Designing a nanobody against a lipocalin-like protein

The surface this nanobody covers is made mostly of strands, where glycines and hydrophobic side chains lie among acidic residues and neighboring loops. It belongs to a lipocalin-like domain-containing protein from Reichenbachiella. All structures and binding effects described here come from computation, and none is measured in a laboratory.

Target sequence: MKKLNSKVKYTVLGLIAILVAVSMSSCDDETELEVKLFIEGTWNATSVTGGVSDDDGDGVSGTDEDPDWSITFNDDSYTVDGDAIIEGNGSYTVDGDKITLDPENGSPTSWKVEDINADYMRASYTDEGDDGSATIEIEFDKQ

Starting nanobody: QVQLQESGGGLVQPGGSLRLSCAASGTLKRINAMGWYRQAPGKERELVASIIGRTFRLYAESVEGRFTISRDNVKNTLYLQMNSLKPEDTAMYYCRDLSESSWGQGTQVTVSS

Here is the predicted structure of the unmutated complex.
């Protein structure tokens, strides 16, 4: 949104260029605020899309359109209910468009929030390896 | 560095089943991709199944519905359950952690009437 638009006006092109530059430089801050605004509560996974590819061009991909698990964020912790790809329970932090999940038993993972609002979230994770990569994208609806 | 050792291959008739195991030494990431590849004589090695993390399973079209990949992070072991085996499944089977660049020795699966 354009709530930063206090000086505007409408000295037209120069001002628009400044507002665009300011918006781009504070894009992570705005995304972080949106994540913090909406993240608390319980999110039902509705789609998990995964893909694996190697450097030789071989790969597999697929989508689970009926996952049966949820994740709940509360203050600085999260819990998982069901058989999720995400390991929980644990703590989380938000930094820009990233949520880092730090499970009590395991290593932290960093998930990019691609989209979030009051009813919907889409997040992704990539593991880059020496000879290939894996990507997971999860869509959620809020309970 | 992770080292992988496959086992469980053998000779089986068409329609039979085998379960392959892949023991890993070292520390595996929680969300990494592991997979099973196979190579038949005279053919290129192909990826037949992969698992991302503990629960997200992916399969090549040729084995979907017949093979099941799974993983036990406590035992540090990757599995491939192979059902309804066909002669064209005959190959050397290899497991791989896609974050690493090494391959194990493989385990032979032979499906013969």
């Amino acid at each position: 949104m354009k709530k930063l638009n206090s000086k505007v006006k409408y000295t037209v092109l120069g001002l628009i260029a400044i507002l665009v530059a300011v918006s781009m430089s504070s894009c992570d801050d705005e995304t972080e605020l949106e994540v913090k605004l909406f993240i608390e509560g319980t999110w039902n996974a509705t789609s998990v899309t995964g893909g694996v590819s190697d450097d030789d061009g071989d790969g597999v991909s697929g989508t689970d359109e009926d996952p049966d698990w949820s994740i709940t964020f509360n203050d600085d912790s999260y819990t998982v209910d069901g058989d999720a790809i995400i390991e929980g329970n644990g703590s989380y932090t938000v930094d820009g468009d990233k949520i880092t999940l730090d499970p009590e038993n395991g290593s932290p993972t960093s998930w990019k929030v691609e989209d979030i609002n009051a009813d919907y979230m889409r997040a992704s994770y990539t593991d880059e390896g020496d000879d290939g990569s894996a990507t997971i994208e999860i869509e959620f609806d809020k309970q | 560095q992770v080292q992988l050792q496959e086992s469980g291959g053998g000779l089986v008739q068409p329609g039979g089943s085998l379960r392959l195991s892949c023991a890993a030494s070292g520390t595996l990431k929680r969300i990494n991709a592991m997979g099973w590849y196979r190579q038949a004589p005279g053919k290129e090695r192909e990826l037949v199944a992969s698992i991302i993390g503990r629960t997200f399973r992916l399969y090549a079209e040729s084995v979907e519905g017949r093979f099941t990949i799974s993983r036990d992070n406590v035992k540090n072991t990757l599995y491939l359950q192979m059902n309804s085996l066909k002669p064209e499944d005959t190959a050397m089977y290899y497991c791989r952690d896609l974050s690493e660049s090494s391959w194990g020795q493989g385990t032979q699966v032979t499906v013969s009437s």

Residues are numbered sequentially along each chain, without an antibody numbering scheme. Each candidate carries mutations in the binder and is compared with the parent, the best design so far.

Q: What happens with isoleucine in place of Leu98, leucine in place of Ser99 and asparagine in place of Ser101, all in CDR3?

A: Predicted affinity increases, and this candidate becomes the parent. Ile98 still rests on target Val52. Leu99 trades a hydrogen bond with target Asp127 for packing against Asp127, Gly132 and Ser133, while Asn101 hydrogen-bonds to target Asp131, which serine only grazes. Closer coverage may explain the gain, though no mutation can be credited alone.

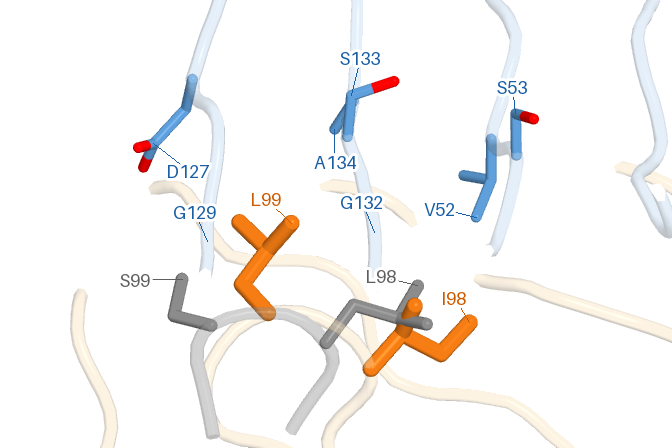
Leucine in place of Ser99 and isoleucine in place of Leu98 near target Val52, Asp127 and Ser133, with old side chains gray, new ones orange and target residues blue. Dashes in these pictures mark polar contacts in a single prediction; a bond that most other predictions lack is treated as absent in the text.

Q: What about leucine in place of Arg30 (CDR1), leucine in place of Arg54 (CDR2) and tyrosine in place of Leu99?

A: The combination is computed to be unfavorable. Both arginines give up salt bridges to target Glu87. Leu30 still touches it, but Leu54 has no stable partner, and Tyr99 leaves target Gly132 and Ser133 for Ala134. Removing both positive charges near the glutamate may contribute.

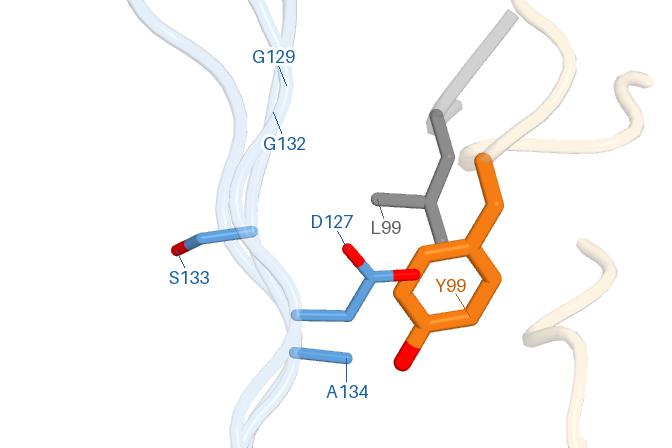
Tyrosine in place of Leu99, near target Asp127 and Ala134.

Q: How does proline in place of Leu58, in CDR2, fare?

A: The modelled interface deteriorates sharply. Leucine spreads over target Gly50, Gly51, Val60, Ser61 and Gly62, whereas proline reaches only Val60 and Ser61. Glycines leave backbone exposed, and proline is probably too short to cover it.

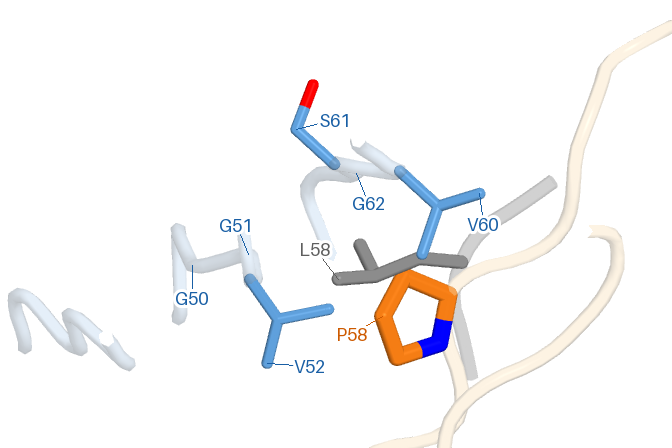
Proline in place of Leu58, near target Gly50, Gly51 and Val60.

Q: What follows from alanine in place of Leu58, tyrosine in place of Arg96 (CDR3) and tryptophan in place of Leu99?

A: This candidate is inferior by the score. Alanine also uncovers the target's glycines. Tyr96 meets target Val52 but cannot keep arginine's salt bridge to Asp54, and Trp99 moves toward target Glu128. Any of these could be responsible.

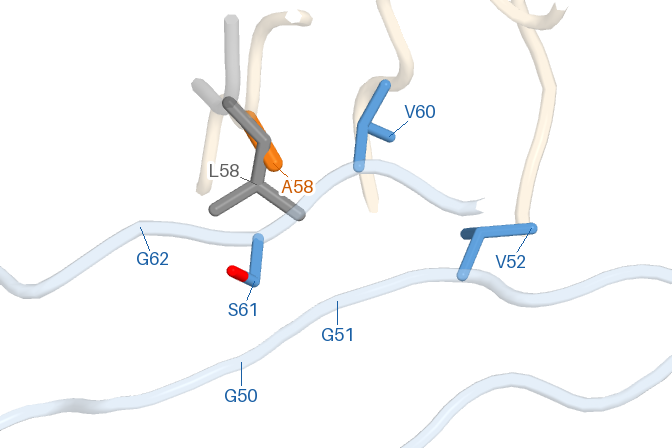
Alanine in place of Leu58, near target Gly50, Val60 and Ser61.

Q: What does phenylalanine in place of Ser50, in CDR2, do?

A: Predicted affinity decreases. Either side chain touches target Val52, but with the ring present, binder Ala33 loses that valine and binder Arg30 swaps target Glu87 for Asp127. The extra bulk seems to displace other parts of the binder.

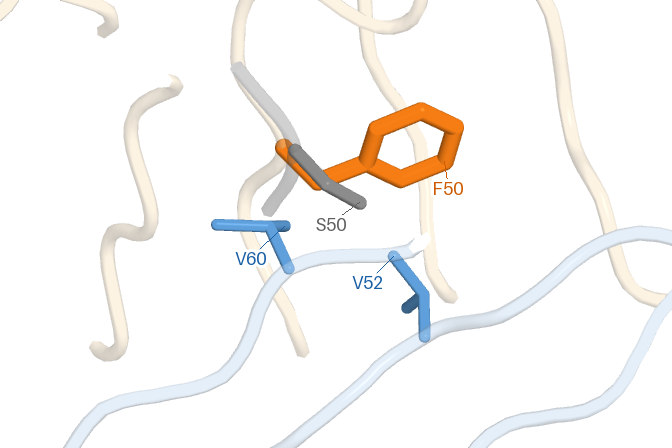
Phenylalanine in place of Ser50, near target Val52 and Val60.

Q: What about histidine in place of Arg30, serine in place of Phe56 (CDR2) and tyrosine in place of Asn101?

A: The set is predicted to be strongly deleterious, and no reliable binding arrangement emerges. In the parent, Phe56 covers a patch including target Val48, Ile85 and Ile136. Serine would offer it little hydrophobic surface, although the other mutations may also matter.

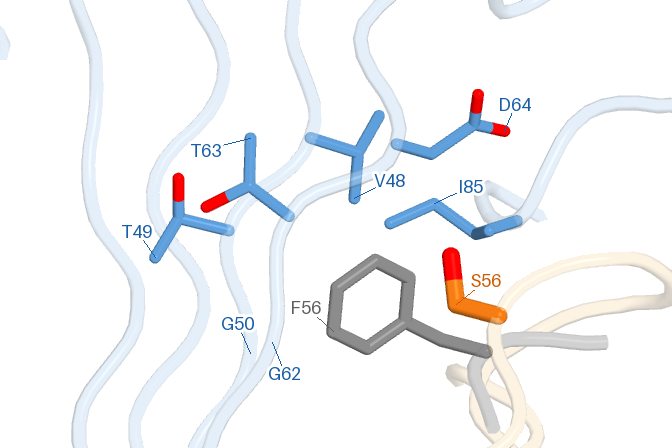
Serine in place of Phe56, near target Val48, Gly50 and Ile85.

Q: How do asparagine in place of Arg30, glycine in place of Ile52 (CDR2) and phenylalanine in place of Leu58 fare?

A: They are computed to be highly unfavorable, leaving the binder's placement uncertain. Glycine removes the side chain that meets target Val52, Ile85 and Ile136, and phenylalanine changes the shape lying over the target's glycines. Their effects cannot be separated here.

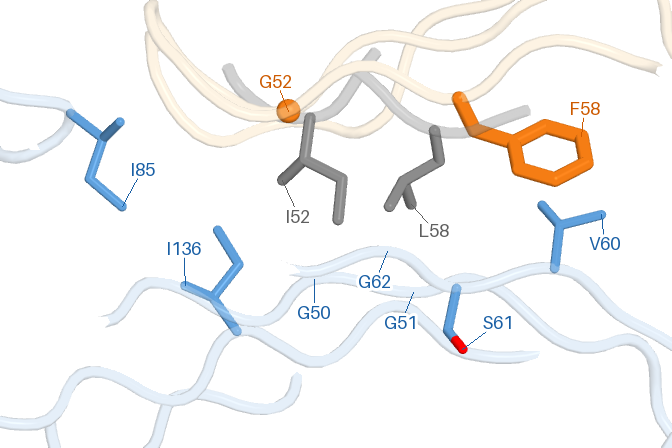
Phenylalanine in place of Leu58 and glycine in place of Ile52, near target Gly50, Val60 and Ile136.

Q: What happens with leucine in place of Thr55, in CDR2?

A: The modelled interface deteriorates. Threonine only brushes target Asp83, Ala84 and Ile85. Leucine presses against Asp83, while binder Ile52 loses target Ile85. A nonpolar group may be a poor neighbor for the aspartate's charge.

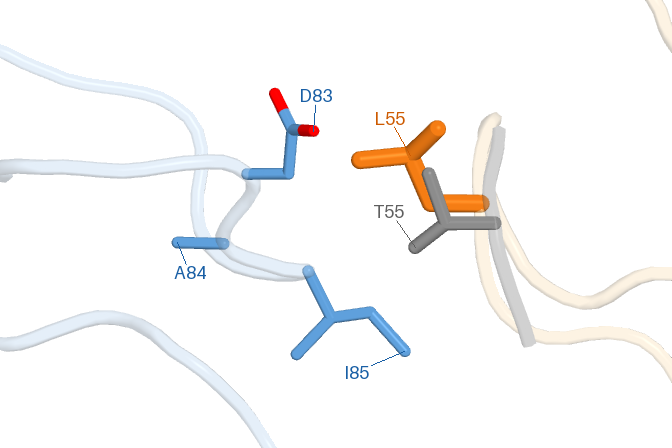
Leucine in place of Thr55, near target Asp83 and Ile85.

Q: What comes of aspartate in place of Ile98?

A: Predicted affinity decreases steeply. Aspartate scarcely reaches target Val52, the binder shifts, and framework residues Tyr37 and Leu47 lose their hydrogen bonds to target Asp54 and Asp58. A negative charge probably suits neither the valine nor its acidic surroundings.

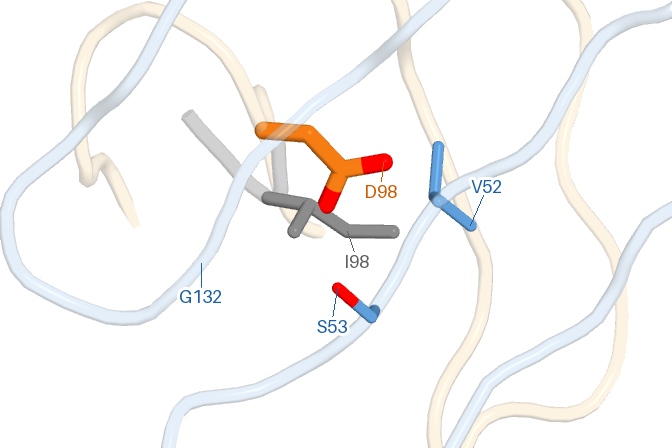
Aspartate in place of Ile98, near target Val52 and Gly132.

Q: How does histidine in place of Leu58 compare?

A: It is far inferior by the score, with no trustworthy model of the complex. A rigid, polar ring presumably cannot reproduce leucine's fit over the target's glycines and Val60.

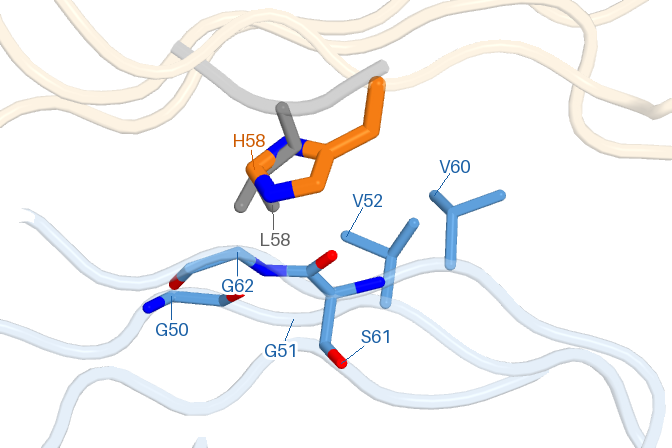
Histidine in place of Leu58, near target Gly50, Gly51 and Val60.

Q: What does tyrosine in place of Ile31, in CDR1, do?

A: It is predicted to be roughly neutral, and the parent is retained. Isoleucine leans on target Tyr125; tyrosine instead meets target Thr109 and hydrogen-bonds to the backbone of Ile85. The exchange appears about even.

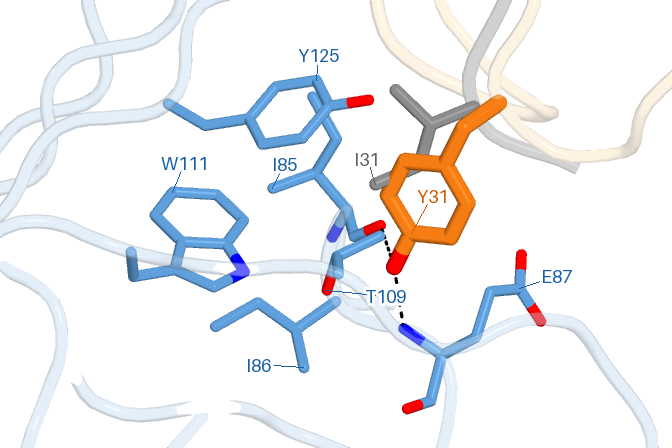
Tyrosine in place of Ile31, near target Ile85, Thr109 and Tyr125.

Q: What about leucine in place of Thr55, tyrosine in place of Ile98 and lysine in place of Leu99?

A: The modelled interface deteriorates greatly. Leu55 again meets target Asp83, and Tyr98 stays on target Val52. Lys99 forms a salt bridge with target Asp127 but leaves Gly132 and Ser133, and binder Tyr37 loses its hydrogen bond. The new charge pair does not rescue the combination.

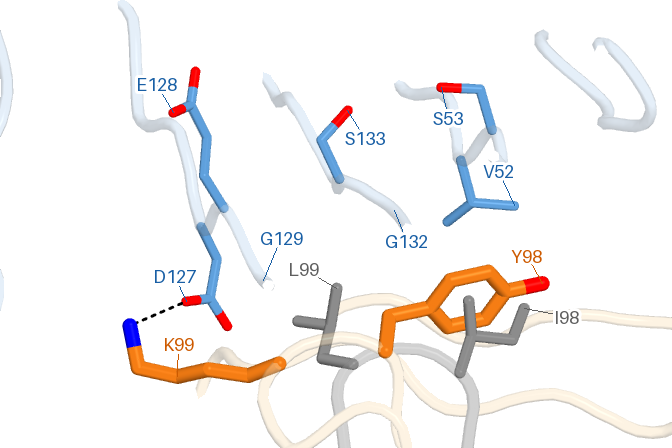
Lysine in place of Leu99 and tyrosine in place of Ile98, near target Val52 and Asp127.

Q: What follows from threonine in place of Ile52?

A: The mutation is computed to be very unfavorable, and the binder finds no dependable position. Threonine branches like isoleucine but is shorter and carries a hydroxyl. Target Val52, Ile85 and Ile136 probably need the larger, wholly nonpolar partner.

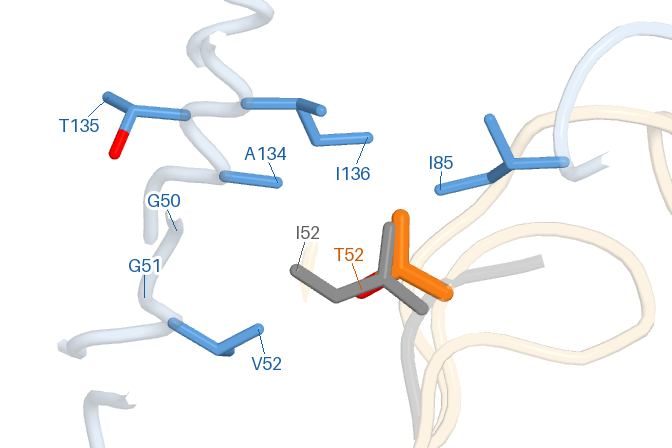
Threonine in place of Ile52, near target Val52, Ile85 and Ile136.

Q: How does asparagine in place of Arg30 fare alone?

A: It is predicted to be beneficial and joins the parent. Asparagine stays against target Glu87, without arginine's salt bridge or its hydrogen bond to the target's Asn105 backbone. Elsewhere, binder Ile31 gains target Trp111, and binder Arg96 pairs with target Asp55. The shorter side chain may let the binder settle better, and the earlier loss involving Asn30 likely comes from its companion mutations.

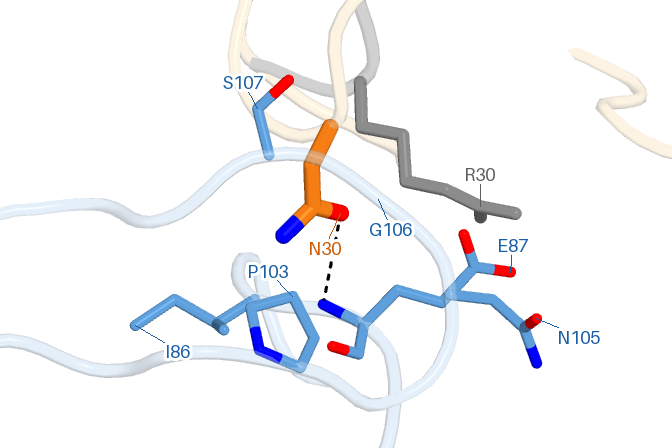
Asparagine in place of Arg30, near target Glu87 and Asn105.

Q: What happens with isoleucine in place of Phe56?

A: The candidate is superior by the score and becomes the parent. Isoleucine keeps target Val48 and Ile85, gives up Thr49, Gly50 and Asp64, and reaches Ile136. Binder Ile31 also gains target Ile136, though it loses Trp111. A compact branched side chain may nest better among these hydrophobic residues than a flat ring.

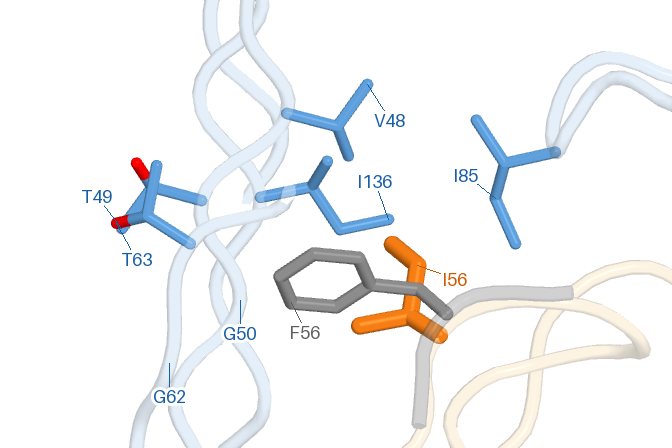
Isoleucine in place of Phe56, near target Val48, Ile85 and Ile136.

Q: What about valine in place of Lys29 (CDR1), histidine in place of Ile56 and phenylalanine in place of Leu58?

A: Predicted affinity decreases drastically, and no credible pose results. Valine cannot keep lysine's salt bridge to target Asp127, and rings replace both aliphatic CDR2 side chains. Which change matters most is unresolved.

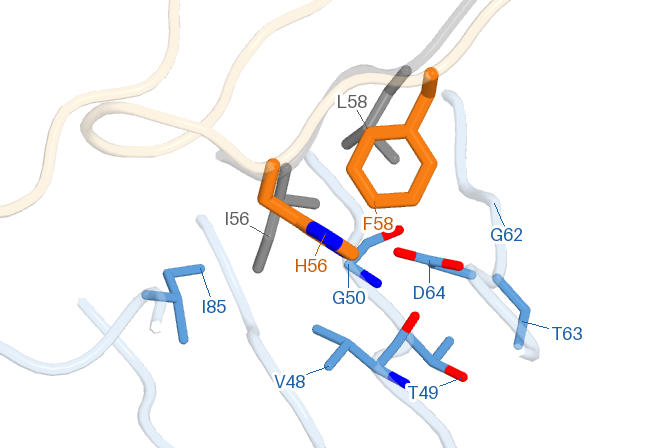
Phenylalanine in place of Leu58 and histidine in place of Ile56, near target Val48, Gly50 and Ile85.

Q: What does methionine in place of Thr55 do?

A: It is predicted to be strongly deleterious. Methionine keeps the contact threonine now makes with target Asp83 and adds Ile85, so contacts alone do not explain the loss. As with leucine, a larger nonpolar residue seems unwelcome here.

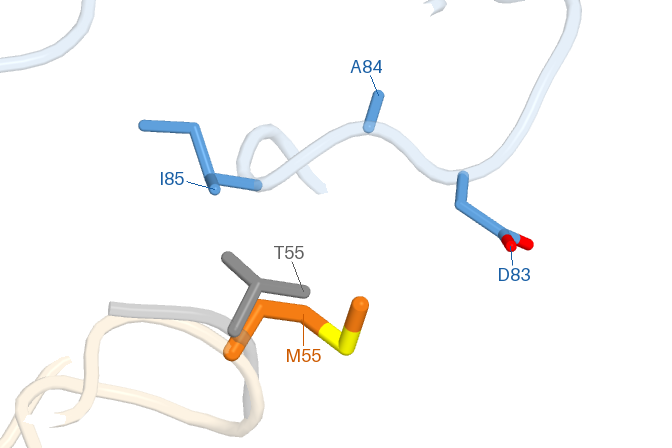
Methionine in place of Thr55, near target Asp83 and Ile85.

Q: How does tyrosine in place of Leu58 compare?

A: The modelled interface deteriorates severely. Of leucine's partners, tyrosine keeps only target Val60. The binder shifts, and its Tyr37 releases target Asp54. Since smaller and larger replacements both lose ground, this site appears to depend on leucine's shape.

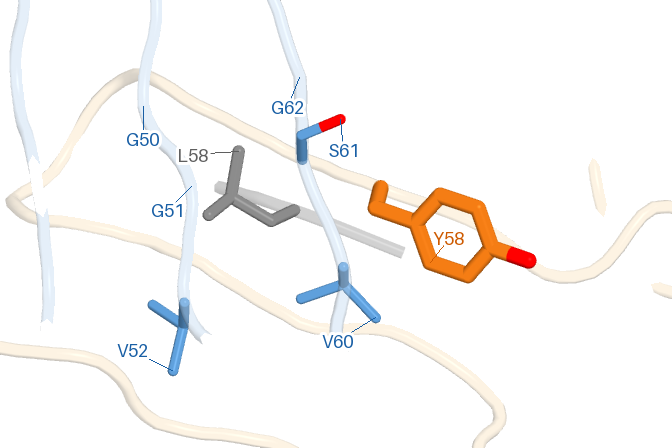
Tyrosine in place of Leu58, near target Gly50, Val52 and Val60.

The best design carries Asn30, Ile56, Ile98, Leu99 and Asn101. It is far superior to the starting nanobody by the score, and its interface is predicted with confidence.

Final nanobody: QVQLQESGGGLVQPGGSLRLSCAASGTLKNINAMGWYRQAPGKERELVASIIGRTIRLYAESVEGRFTISRDNVKNTLYLQMNSLKPEDTAMYYCRDILENSWGQGTQVTVSS

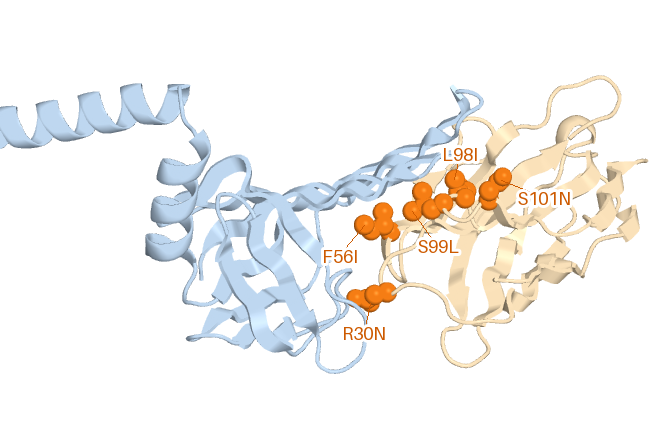
The final complex, with the target pale blue, the binder pale orange and side chains that differ from the start as orange spheres.

On this target, the predictions favor aliphatic side chains at the center of the interface. Binder Leu58 covers the glycine-rich surface around target Val60, binder Ile52 and Ile98 meet target Val52, and binder Ile56 sits among target Val48, Ile85 and Ile136. Binder position 31 accepts isoleucine or tyrosine, while Leu99 and Asn101 are supported only as a group with Ile98.

Around that center, the favored design pairs binder Lys29, Arg54 and Arg96 with target Asp127, Glu87 and Asp54, respectively, though none is tested alone. Not every salt bridge is needed, since asparagine outscores arginine at binder position 30. The predictions favor keeping the binder's Ser50 and Thr55 small, and avoiding polar residues at 52, negative charge at 98, and rings or shorter side chains at 58.